A nanobody against the STAS/SEC14 domain-containing protein of Cytophagales

An exposed phenylalanine with basic side chains for neighbors was the most distinctive feature of the site studied here. It belonged to a STAS/SEC14 domain-containing protein from Cytophagales, and the sequence used may have been one domain of it.

Target sequence: MSLPKGLYKKSFNGHEVIVSDYRGLTDNEMLIMVQALEQLILEENKPSSRLVYAQGVELPMPVRIFLRKMGGRVKHIPSKIAVIGTSTAKRLLLQSYNRIIGGTMRFYDEEKDAIAYLTS

The phenylalanine was F66. Near it on the target's helices lay K69 and R73, which were positively charged, and P62 and I65, which were apolar. A second strip, made of N28, L31, I32, Q35 and E38, mixed greasy, polar and acidic character. A binder for such a surface had to satisfy both charge and hydrophobic contact.

The binder was a nanobody, a single antibody domain that recognizes its target mainly through three loops, CDR1, CDR2 and CDR3. Its residues were numbered sequentially along the chain.

Starting design: QVQLVESGGGSVQAGGSLRLSCAASGSIDDFDAMAWFRQAPGKGREGVAVIFHGLTIYDAVKGRFTISQDNAKNTLYLQMNSLKPEDTAMYYCAATNRFNIADQRLRPSEVQYWGQGTQVTVSS

Predicted starting complex, target first:
Amino acid sequence: MSLPKGLYKKSFNGHEVIVSDYRGLTDNEMLIMVQALEQLILEENKPSSRLVYAQGVELPMPVRIFLRKMGGRVKHIPSKIAVIGTSTAKRLLLQSYNRIIGGTMRFYDEEKDAIAYLTS
Amino acid sequence: QVQLVESGGGSVQAGGSLRLSCAASGSIDDFDAMAWFRQAPGKGREGVAVIFHGLTIYDAVKGRFTISQDNAKNTLYLQMNSLKPEDTAMYYCAATNRFNIADQRLRPSEVQYWGQGTQVTVSS
Repeated sequence: MSLPKGLYKKSFNGHEVIVSDYRGLTDNEMLIMVQALEQLILEENKPSSRLVYAQGVELPMPVRIFLRKMGGRVKHIPSKIAVIGTSTAKRLLLQSYNRIIGGTMRFYDEEKDAIAYLTS
Repeated sequence: QVQLVESGGGSVQAGGSLRLSCAASGSIDDFDAMAWFRQAPGKGREGVAVIFHGLTIYDAVKGRFTISQDNAKNTLYLQMNSLKPEDTAMYYCAATNRFNIADQRLRPSEVQYWGQGTQVTVSS
């Protein structure tokens, strides 16, 4: 029923967006959040728009492994994903995930540009 | 079908150490969680330690036991130190994708694959 810290839904211009905010989370809180995200996507079983705040965040190994496995398990459910605040190195790593999920993940510096992608 | 086979059990005096191993026939990378359980005579199986993609989530014995995995060797380990007579039990390896991290503990009903068990006996 209630979603864990960092995971919530928000409306932008009438469009429902699933937000994953990694900022300030401990490693354990990140794991709880990404597991809940997978459960949410699978349970709703419908196209989703996802906004990710990752400014200043380094993803620990268990989270990176889980996200890769989650990508494979949920790729049959269409999604648009906008990621804010990644480094060049993280963008390169995420591009390999992006190819697995069909190229729908995009990277932005500013929230307004991310929202424009998710609501187009 | 994944098979899990434990080894390393035996008899030891209190204060001693043992290292349990669990060899898997399939890749342990395929599971979100691996765990050790134990069952003392007349009791149910209880969780001892749970590892989630290399991160220890739960440790029932406050640092006396250490769970670890070596994905290259396809093996889960339990290092047991400062053993006490109450640690006497059959120890089981477990694997699953049904672990809810927020619960911290893995329940036996959530386990997908069990090993056959290895006996640990600690004498006073």

Structures and outcomes alike were computed, not measured: the effect of each replacement was inferred from how a structure prediction model judged the interface. For the starting design, the model gave no binding arrangement that could be trusted, so its contacts were unknown. Each step below was compared with the best design so far.

Step 1. The first replacement was D29→Y in CDR1, which exchanged a small acid for a large aromatic residue. What D29 touched could not be said, because the starting pose was unreliable. The replacement was predicted to be advantageous, by a plain margin, and was carried forward. In the new model, Y29 lay against the target's I65, and its backbone hydrogen-bonded to K69. The likely reason was that an aromatic ring suited apolar I65 better than a charged carboxylate did.

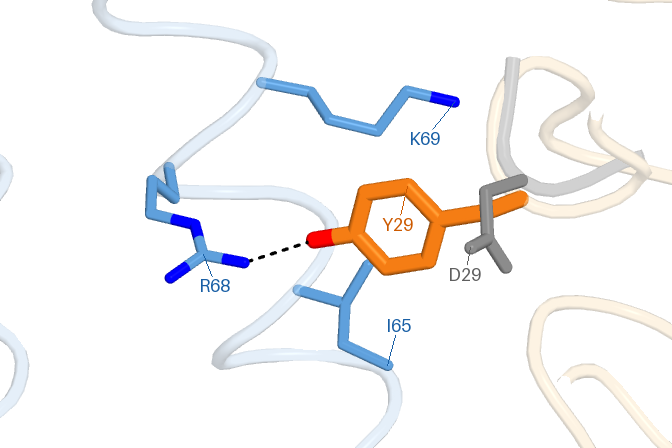
Close-up of D29→Y, with the old side chain in gray, the new one in orange and the target's I65, R68 and K69 in blue. Each close-up shows one of several predicted models, with close polar atoms joined by dashes; only those that persist from model to model count as bonds in the text.

Step 2. Next door in CDR1, D30→W was tried. D30 had made a hydrogen bond to the target's K69 through its backbone, leaving its acidic side chain without a listed contact. This replacement was predicted to be damaging, and D30 was kept. The model no longer offered a dependable pose, so the contacts of W30 were unknown. One plausible reason was sheer bulk: tryptophan was far larger than aspartate and may not have fitted beside the target here.

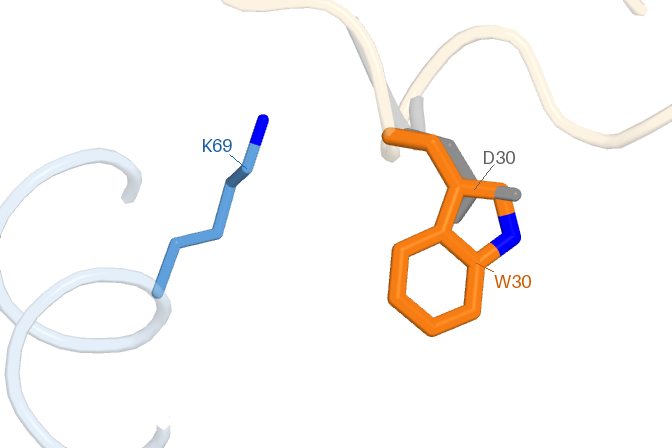
Close-up of D30→W, with the target's K69 drawn.

Step 3. Two CDR1 replacements were made together, Y29→R and F31→W. Y29 had rested on I65 and held K69 through its backbone, while F31 had only grazed K69. The pair was predicted to be severely damaging, and the best design so far stood. No trustworthy arrangement emerged for either new residue. An arginine at 29 would have brought positive charge toward the target's own K69, a likely source of repulsion, but the two changes were never separated, so the blame could not be assigned.

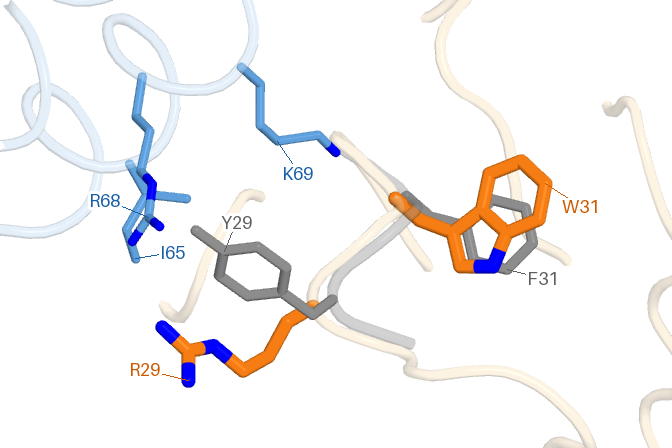
Close-up of Y29→R and F31→W, with the target's I65, R68 and K69 drawn.

Step 4. Attention moved to CDR3 with A102→S, a change that added little more than a hydroxyl group. A102 had nestled against the target's I32. The model predicted the replacement to be damaging, and alanine was retained. Where S102 would have sat remained unclear, since the predicted pose lost its reliability. The probable explanation was polarity: a hydroxyl gained nothing from facing an apolar isoleucine.

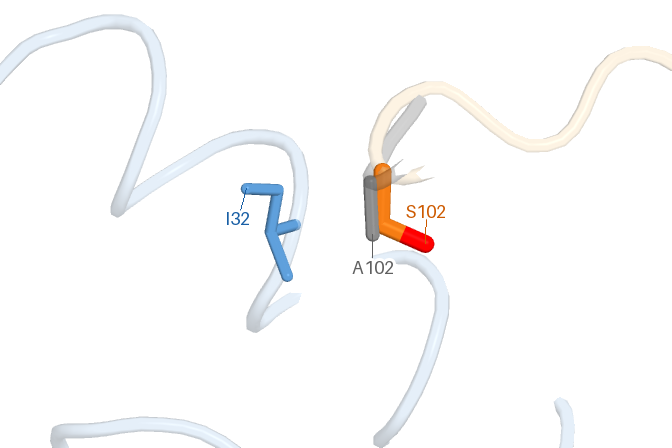
Close-up of A102→S, with the target's I32 drawn.

Step 5. In CDR1, D32→T replaced an acid with a small, neutral, polar residue. D32 had done two jobs, contacting F66 and forming salt bridges with K69 and R73. Its replacement was predicted to be severely damaging, and D32 stayed. The model could not place the variant with any assurance. Threonine carried no charge, so the loss of the salt bridges with the two basic residues was the likeliest cause.

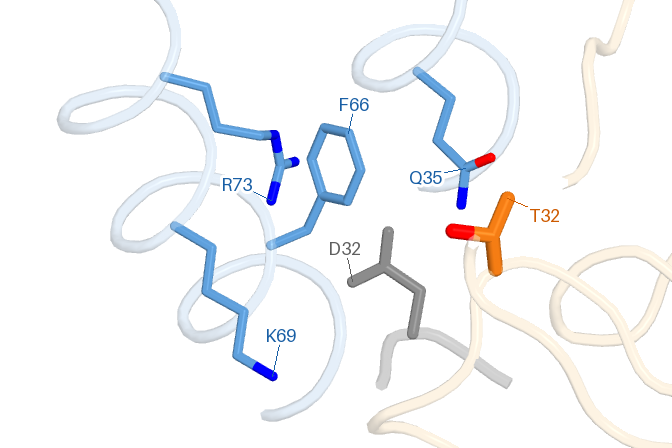
Close-up of D32→T, with the target's Q35, F66, K69 and R73 drawn.

Step 6. I101→V in CDR3 shortened an apolar side chain by one carbon. I101 had been in contact with the target's L31, I32 and Q35, and its backbone had hydrogen-bonded to Q35. The shorter residue was predicted to be advantageous, and it joined the best design so far. V101 kept every one of those contacts, backbone bond included. The contact pattern therefore did not explain the gain; a slightly easier fit for the smaller side chain was only a possibility.

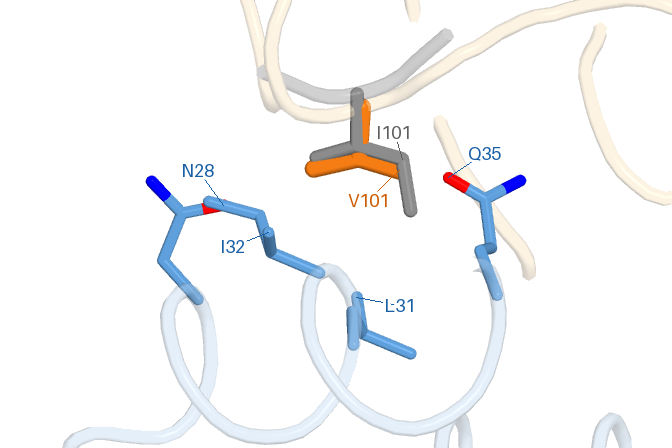
Close-up of I101→V, with the target's N28, L31, I32 and Q35 drawn.

Step 7. The first CDR2 replacement was H53→E. H53 had sat against P62 and I65, an apolar part of the target. With glutamate there, the design was predicted to be severely damaged, and H53 was restored. The new contacts were unknown, as the model did not commit to a pose. K69 nearby might have been expected to welcome an acid, yet the prediction went the other way; perhaps placing a full charge against proline and isoleucine cost too much.

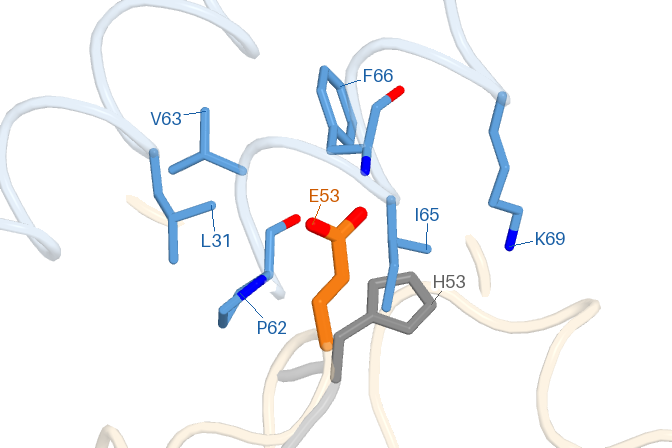
Close-up of H53→E, laid onto the earlier design's pose, with the target's L31, P62, V63, I65, F66 and K69 drawn.

Step 8. The same position then received a large aromatic residue, H53→W. The starting point was unchanged, with H53 in contact with P62 and I65. This too was predicted to be severely damaging, and histidine remained. Again the model gave no pose worth interpreting. Tryptophan was apolar enough for its neighbors, so size was the more likely obstacle.

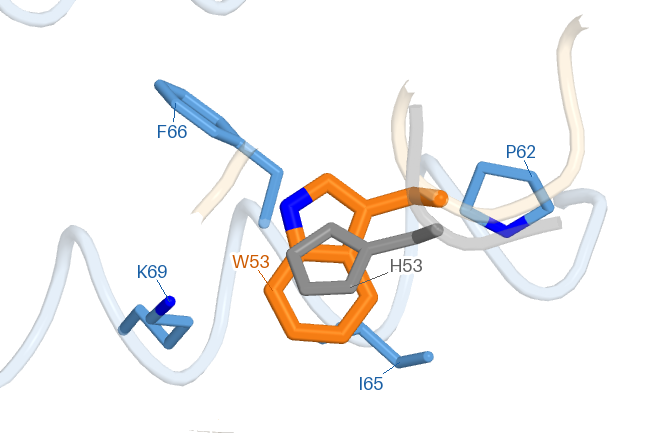
Close-up of H53→W, laid onto the earlier design's pose, with the target's P62, I65, F66 and K69 drawn.

Step 9. A third option at this position was H53→N, a compact, uncharged, polar side chain in place of the histidine that touched P62 and I65. It was predicted to be advantageous and was carried forward. N53 kept both of those contacts and added a hydrogen bond to K69. Elsewhere, Y29 now also touched K69 and the backbone of F31 hydrogen-bonded to it, while D30 lost its own backbone bond there and V101 lost I32. D32 came close to E38, an unfavorable pairing of like charges. The likely benefit was that asparagine was small enough to fit and polar enough to engage the lysine.

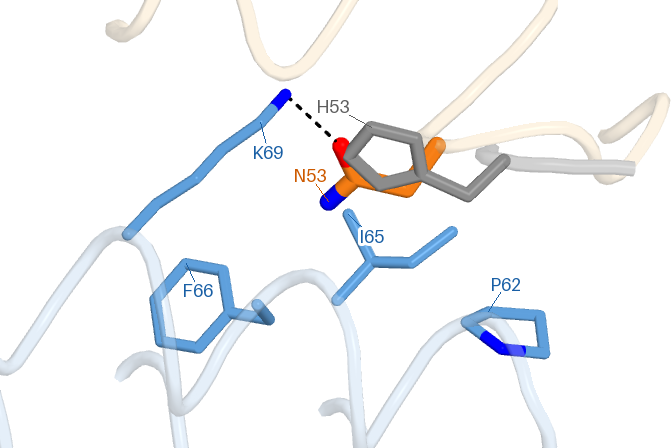
Close-up of H53→N, with the target's P62, I65, F66 and K69 drawn.

Step 10. Toward the end of CDR2, I57→R replaced an apolar residue with a long, positively charged one. I57 had no lasting contact with the target. The replacement was predicted to be severely damaging in this design, and isoleucine was kept. The variant's pose was too uncertain to show what R57 did. Because I57 had touched nothing, the contacts offered no explanation.

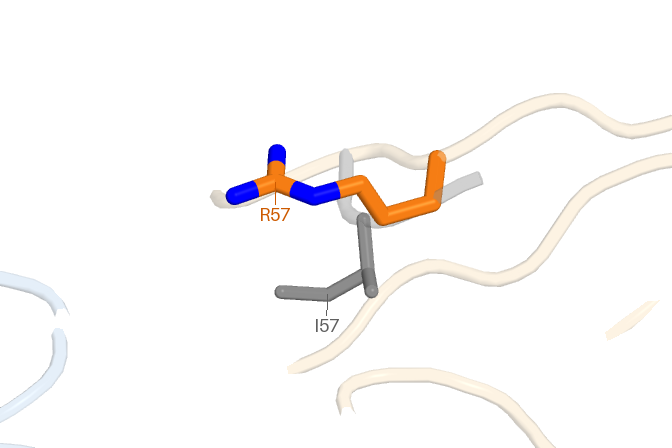
Close-up of I57→R, laid onto the earlier design's pose, with no target residue close enough to be drawn.

Step 11. Position 53 was revisited with N53→R. N53 had touched P62 and I65 and hydrogen-bonded to K69. The outcome was predicted to be severely damaging, so asparagine held its place. No reliable contacts could be read for R53. Arginine was both long and positively charged, and repulsion from the target's K69 was a reasonable suspect.

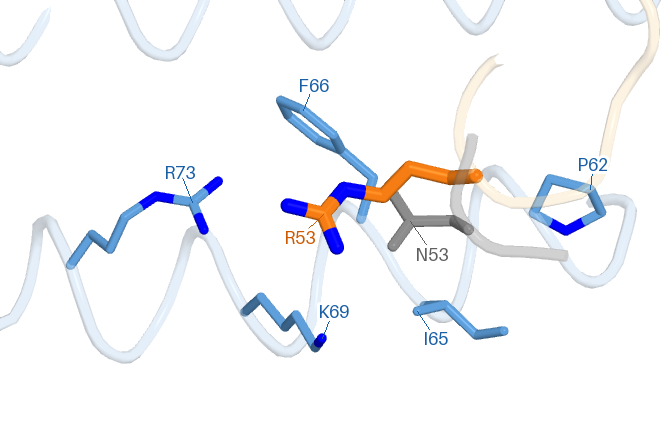
Close-up of N53→R, with the target's P62, I65, F66, K69 and R73 drawn.

Step 12. Two replacements came together, D32→E in CDR1 and N100→G in CDR3. D32 had contacted F66 and bridged to K69 and R73, with E38 uncomfortably near; N100 had only brushed Q35. The combination was predicted to be severely damaging and was set aside. The model did not settle on a pose. Glutamate preserved the charge but was longer, which may have disturbed a close fit, while glycine could have loosened the CDR3 loop. Nothing in this step told the two apart.

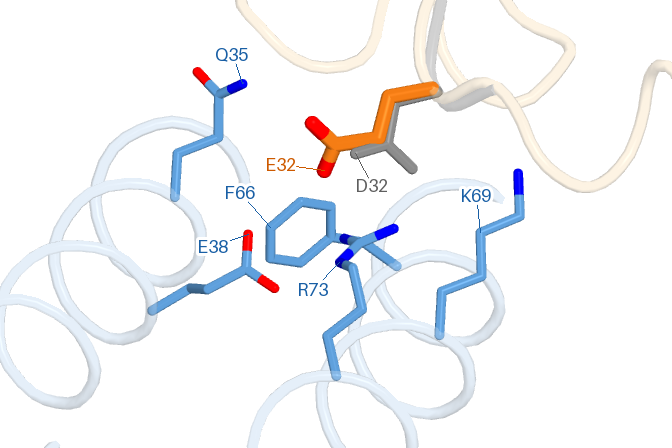
Close-up of D32→E, laid onto the earlier design's pose, with the target's Q35, E38, F66, K69 and R73 drawn.

Step 13. Another pair followed, F31→Y in CDR1 and N100→L in CDR3. F31 had held K69 through its backbone, and N100 had made only slight contact with Q35. Together they were predicted to be advantageous, and both entered the best design so far. Y31 kept the backbone hydrogen bond, and L100 still only skimmed Q35. The listed contacts were unchanged, so they did not explain the gain, nor could it be credited to either residue alone.

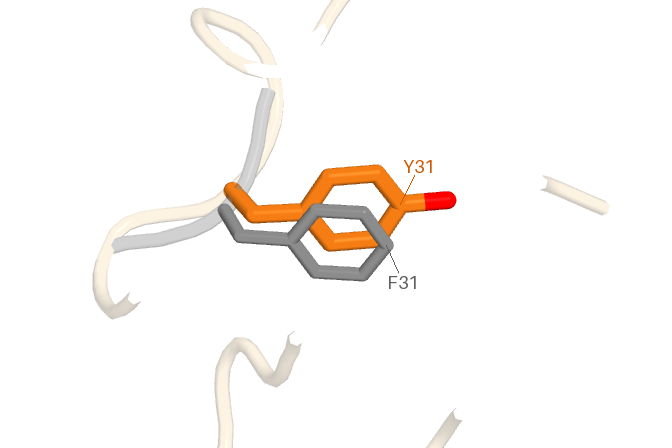
Close-up of F31→Y, with no target residue close enough to be drawn.

Step 14. D103→S in CDR3 removed a negative charge from a residue that had no steady contact with the target. The change was predicted to be tolerated, with essentially no difference, and the aspartate was left in place. S103 made no steady contact either. A position that did not meet the target would plausibly have had little influence on the interface.

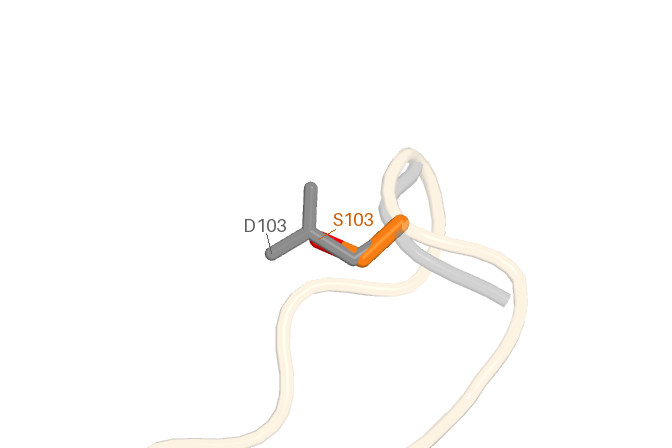
Close-up of D103→S, with no target residue close enough to be drawn.

Step 15. I57→R was tried again, now in the design carrying Y31 and L100. As before, I57 had no steady target contact. This time the replacement was predicted to be tolerated, neither better nor worse to any meaningful degree, and isoleucine was kept. R57 formed a hydrogen bond to N28. That contact brought no predicted gain, and the contrast with step 10 suggested that the effect depended on the rest of the design.

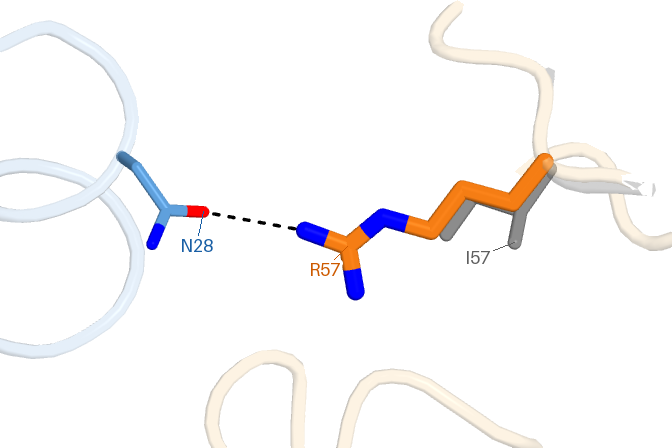
Close-up of I57→R, with the target's N28 drawn.

Step 16. D32→N offered a sharper test of charge, since asparagine was nearly the same size as aspartate. D32 had contacted F66 and formed salt bridges with K69 and R73, despite lying close to E38. The replacement was predicted to be severely damaging, and aspartate was kept. N32 still touched F66, but the salt bridges were gone. Their loss was the likely reason, because so little else about the side chain had changed.

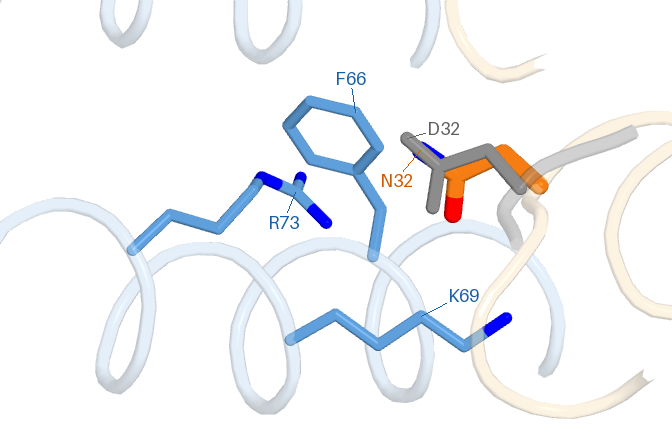
Close-up of D32→N, with the target's F66, K69 and R73 drawn.

Step 17. Y31→K put a positive charge in CDR1 where a tyrosine had been. Y31 had hydrogen-bonded to K69 through its backbone. Lysine was predicted to be damaging, and tyrosine stayed. The backbone bond survived in K31, so the difference probably lay in the side chain: a second lysine near the target's K69 would have been expected to repel it.

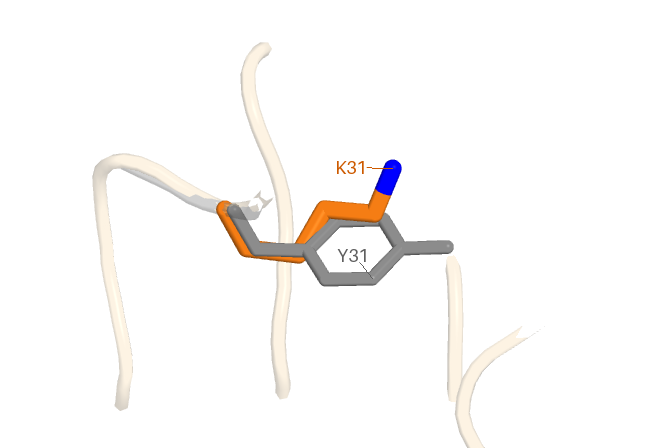
Close-up of Y31→K, with no target residue close enough to be drawn.

Step 18. The last replacement was F52→S in CDR2, which removed a large aromatic ring. F52 had covered parts of Q35 and F66. Its loss was predicted to be severely damaging, and phenylalanine was kept. No dependable pose remained for the serine variant. Serine was too small and too polar to replace the ring's contact with F66, which was the likely cause.

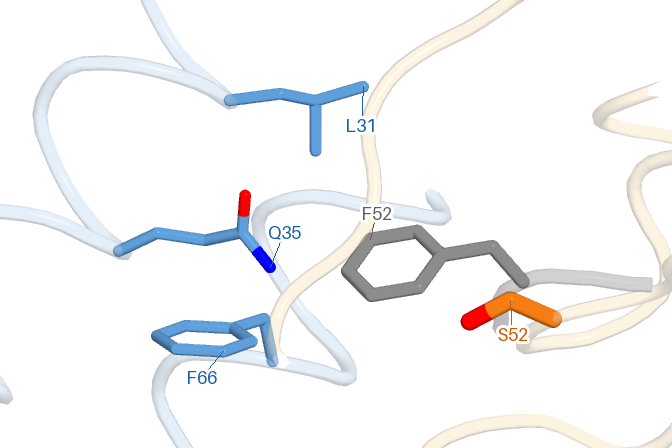
Close-up of F52→S, laid onto the earlier design's pose, with the target's L31, Q35 and F66 drawn.

The overall best was therefore the design reached at step 13, which carried D29→Y, F31→Y, H53→N, N100→L and I101→V. It was predicted to be far better than the starting design, and its modelled interface earned moderate, not high, confidence.

Final design: QVQLVESGGGSVQAGGSLRLSCAASGSIYDYDAMAWFRQAPGKGREGVAVIFNGLTIYDAVKGRFTISQDNAKNTLYLQMNSLKPEDTAMYYCAATNRFLVADQRLRPSEVQYWGQGTQVTVSS

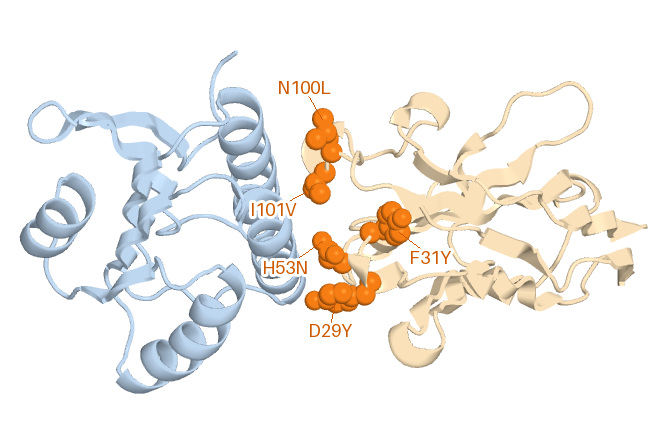
The whole final complex, with the target in pale blue, the binder in pale orange and the side chains that differ from the start as orange spheres.

What this target wanted from a binder, as far as the predictions went, was one well-placed acid surrounded by apolar and compact contacts. The acid was D32, which paired with K69 and R73 while touching F66. Neutral replacements there fared very poorly, and glutamate failed too, though only alongside a second change. Position 52 favored a large aromatic to cover F66 and Q35. Position 53, over P62 and I65 and within reach of K69, favored a small, neutral, polar side chain; glutamate, tryptophan and arginine were all strongly disfavored.

In CDR1, position 29 favored an aromatic against I65 and K69. Position 31 favored tyrosine over lysine, although tyrosine's advantage over phenylalanine was seen only together with N100→L. Tryptophan at 30 was disfavored. In CDR3, a modest apolar residue suited position 101, beside L31 and Q35, and alanine was preferred to serine at 102, against I32. L55, on P62, and F99, whose backbone bonded to Q35, also belonged to the final interface but were never varied.

Positions 57 and 103 lay at the margins. Serine at 103 changed little, and arginine at 57 was harmful in one design and neutral in a later one, so neither offered a clear route to improvement. Above all, the predictions advised against giving up the charge at 32, and against adding positive charge at 31 or 53, close to the target's own lysine.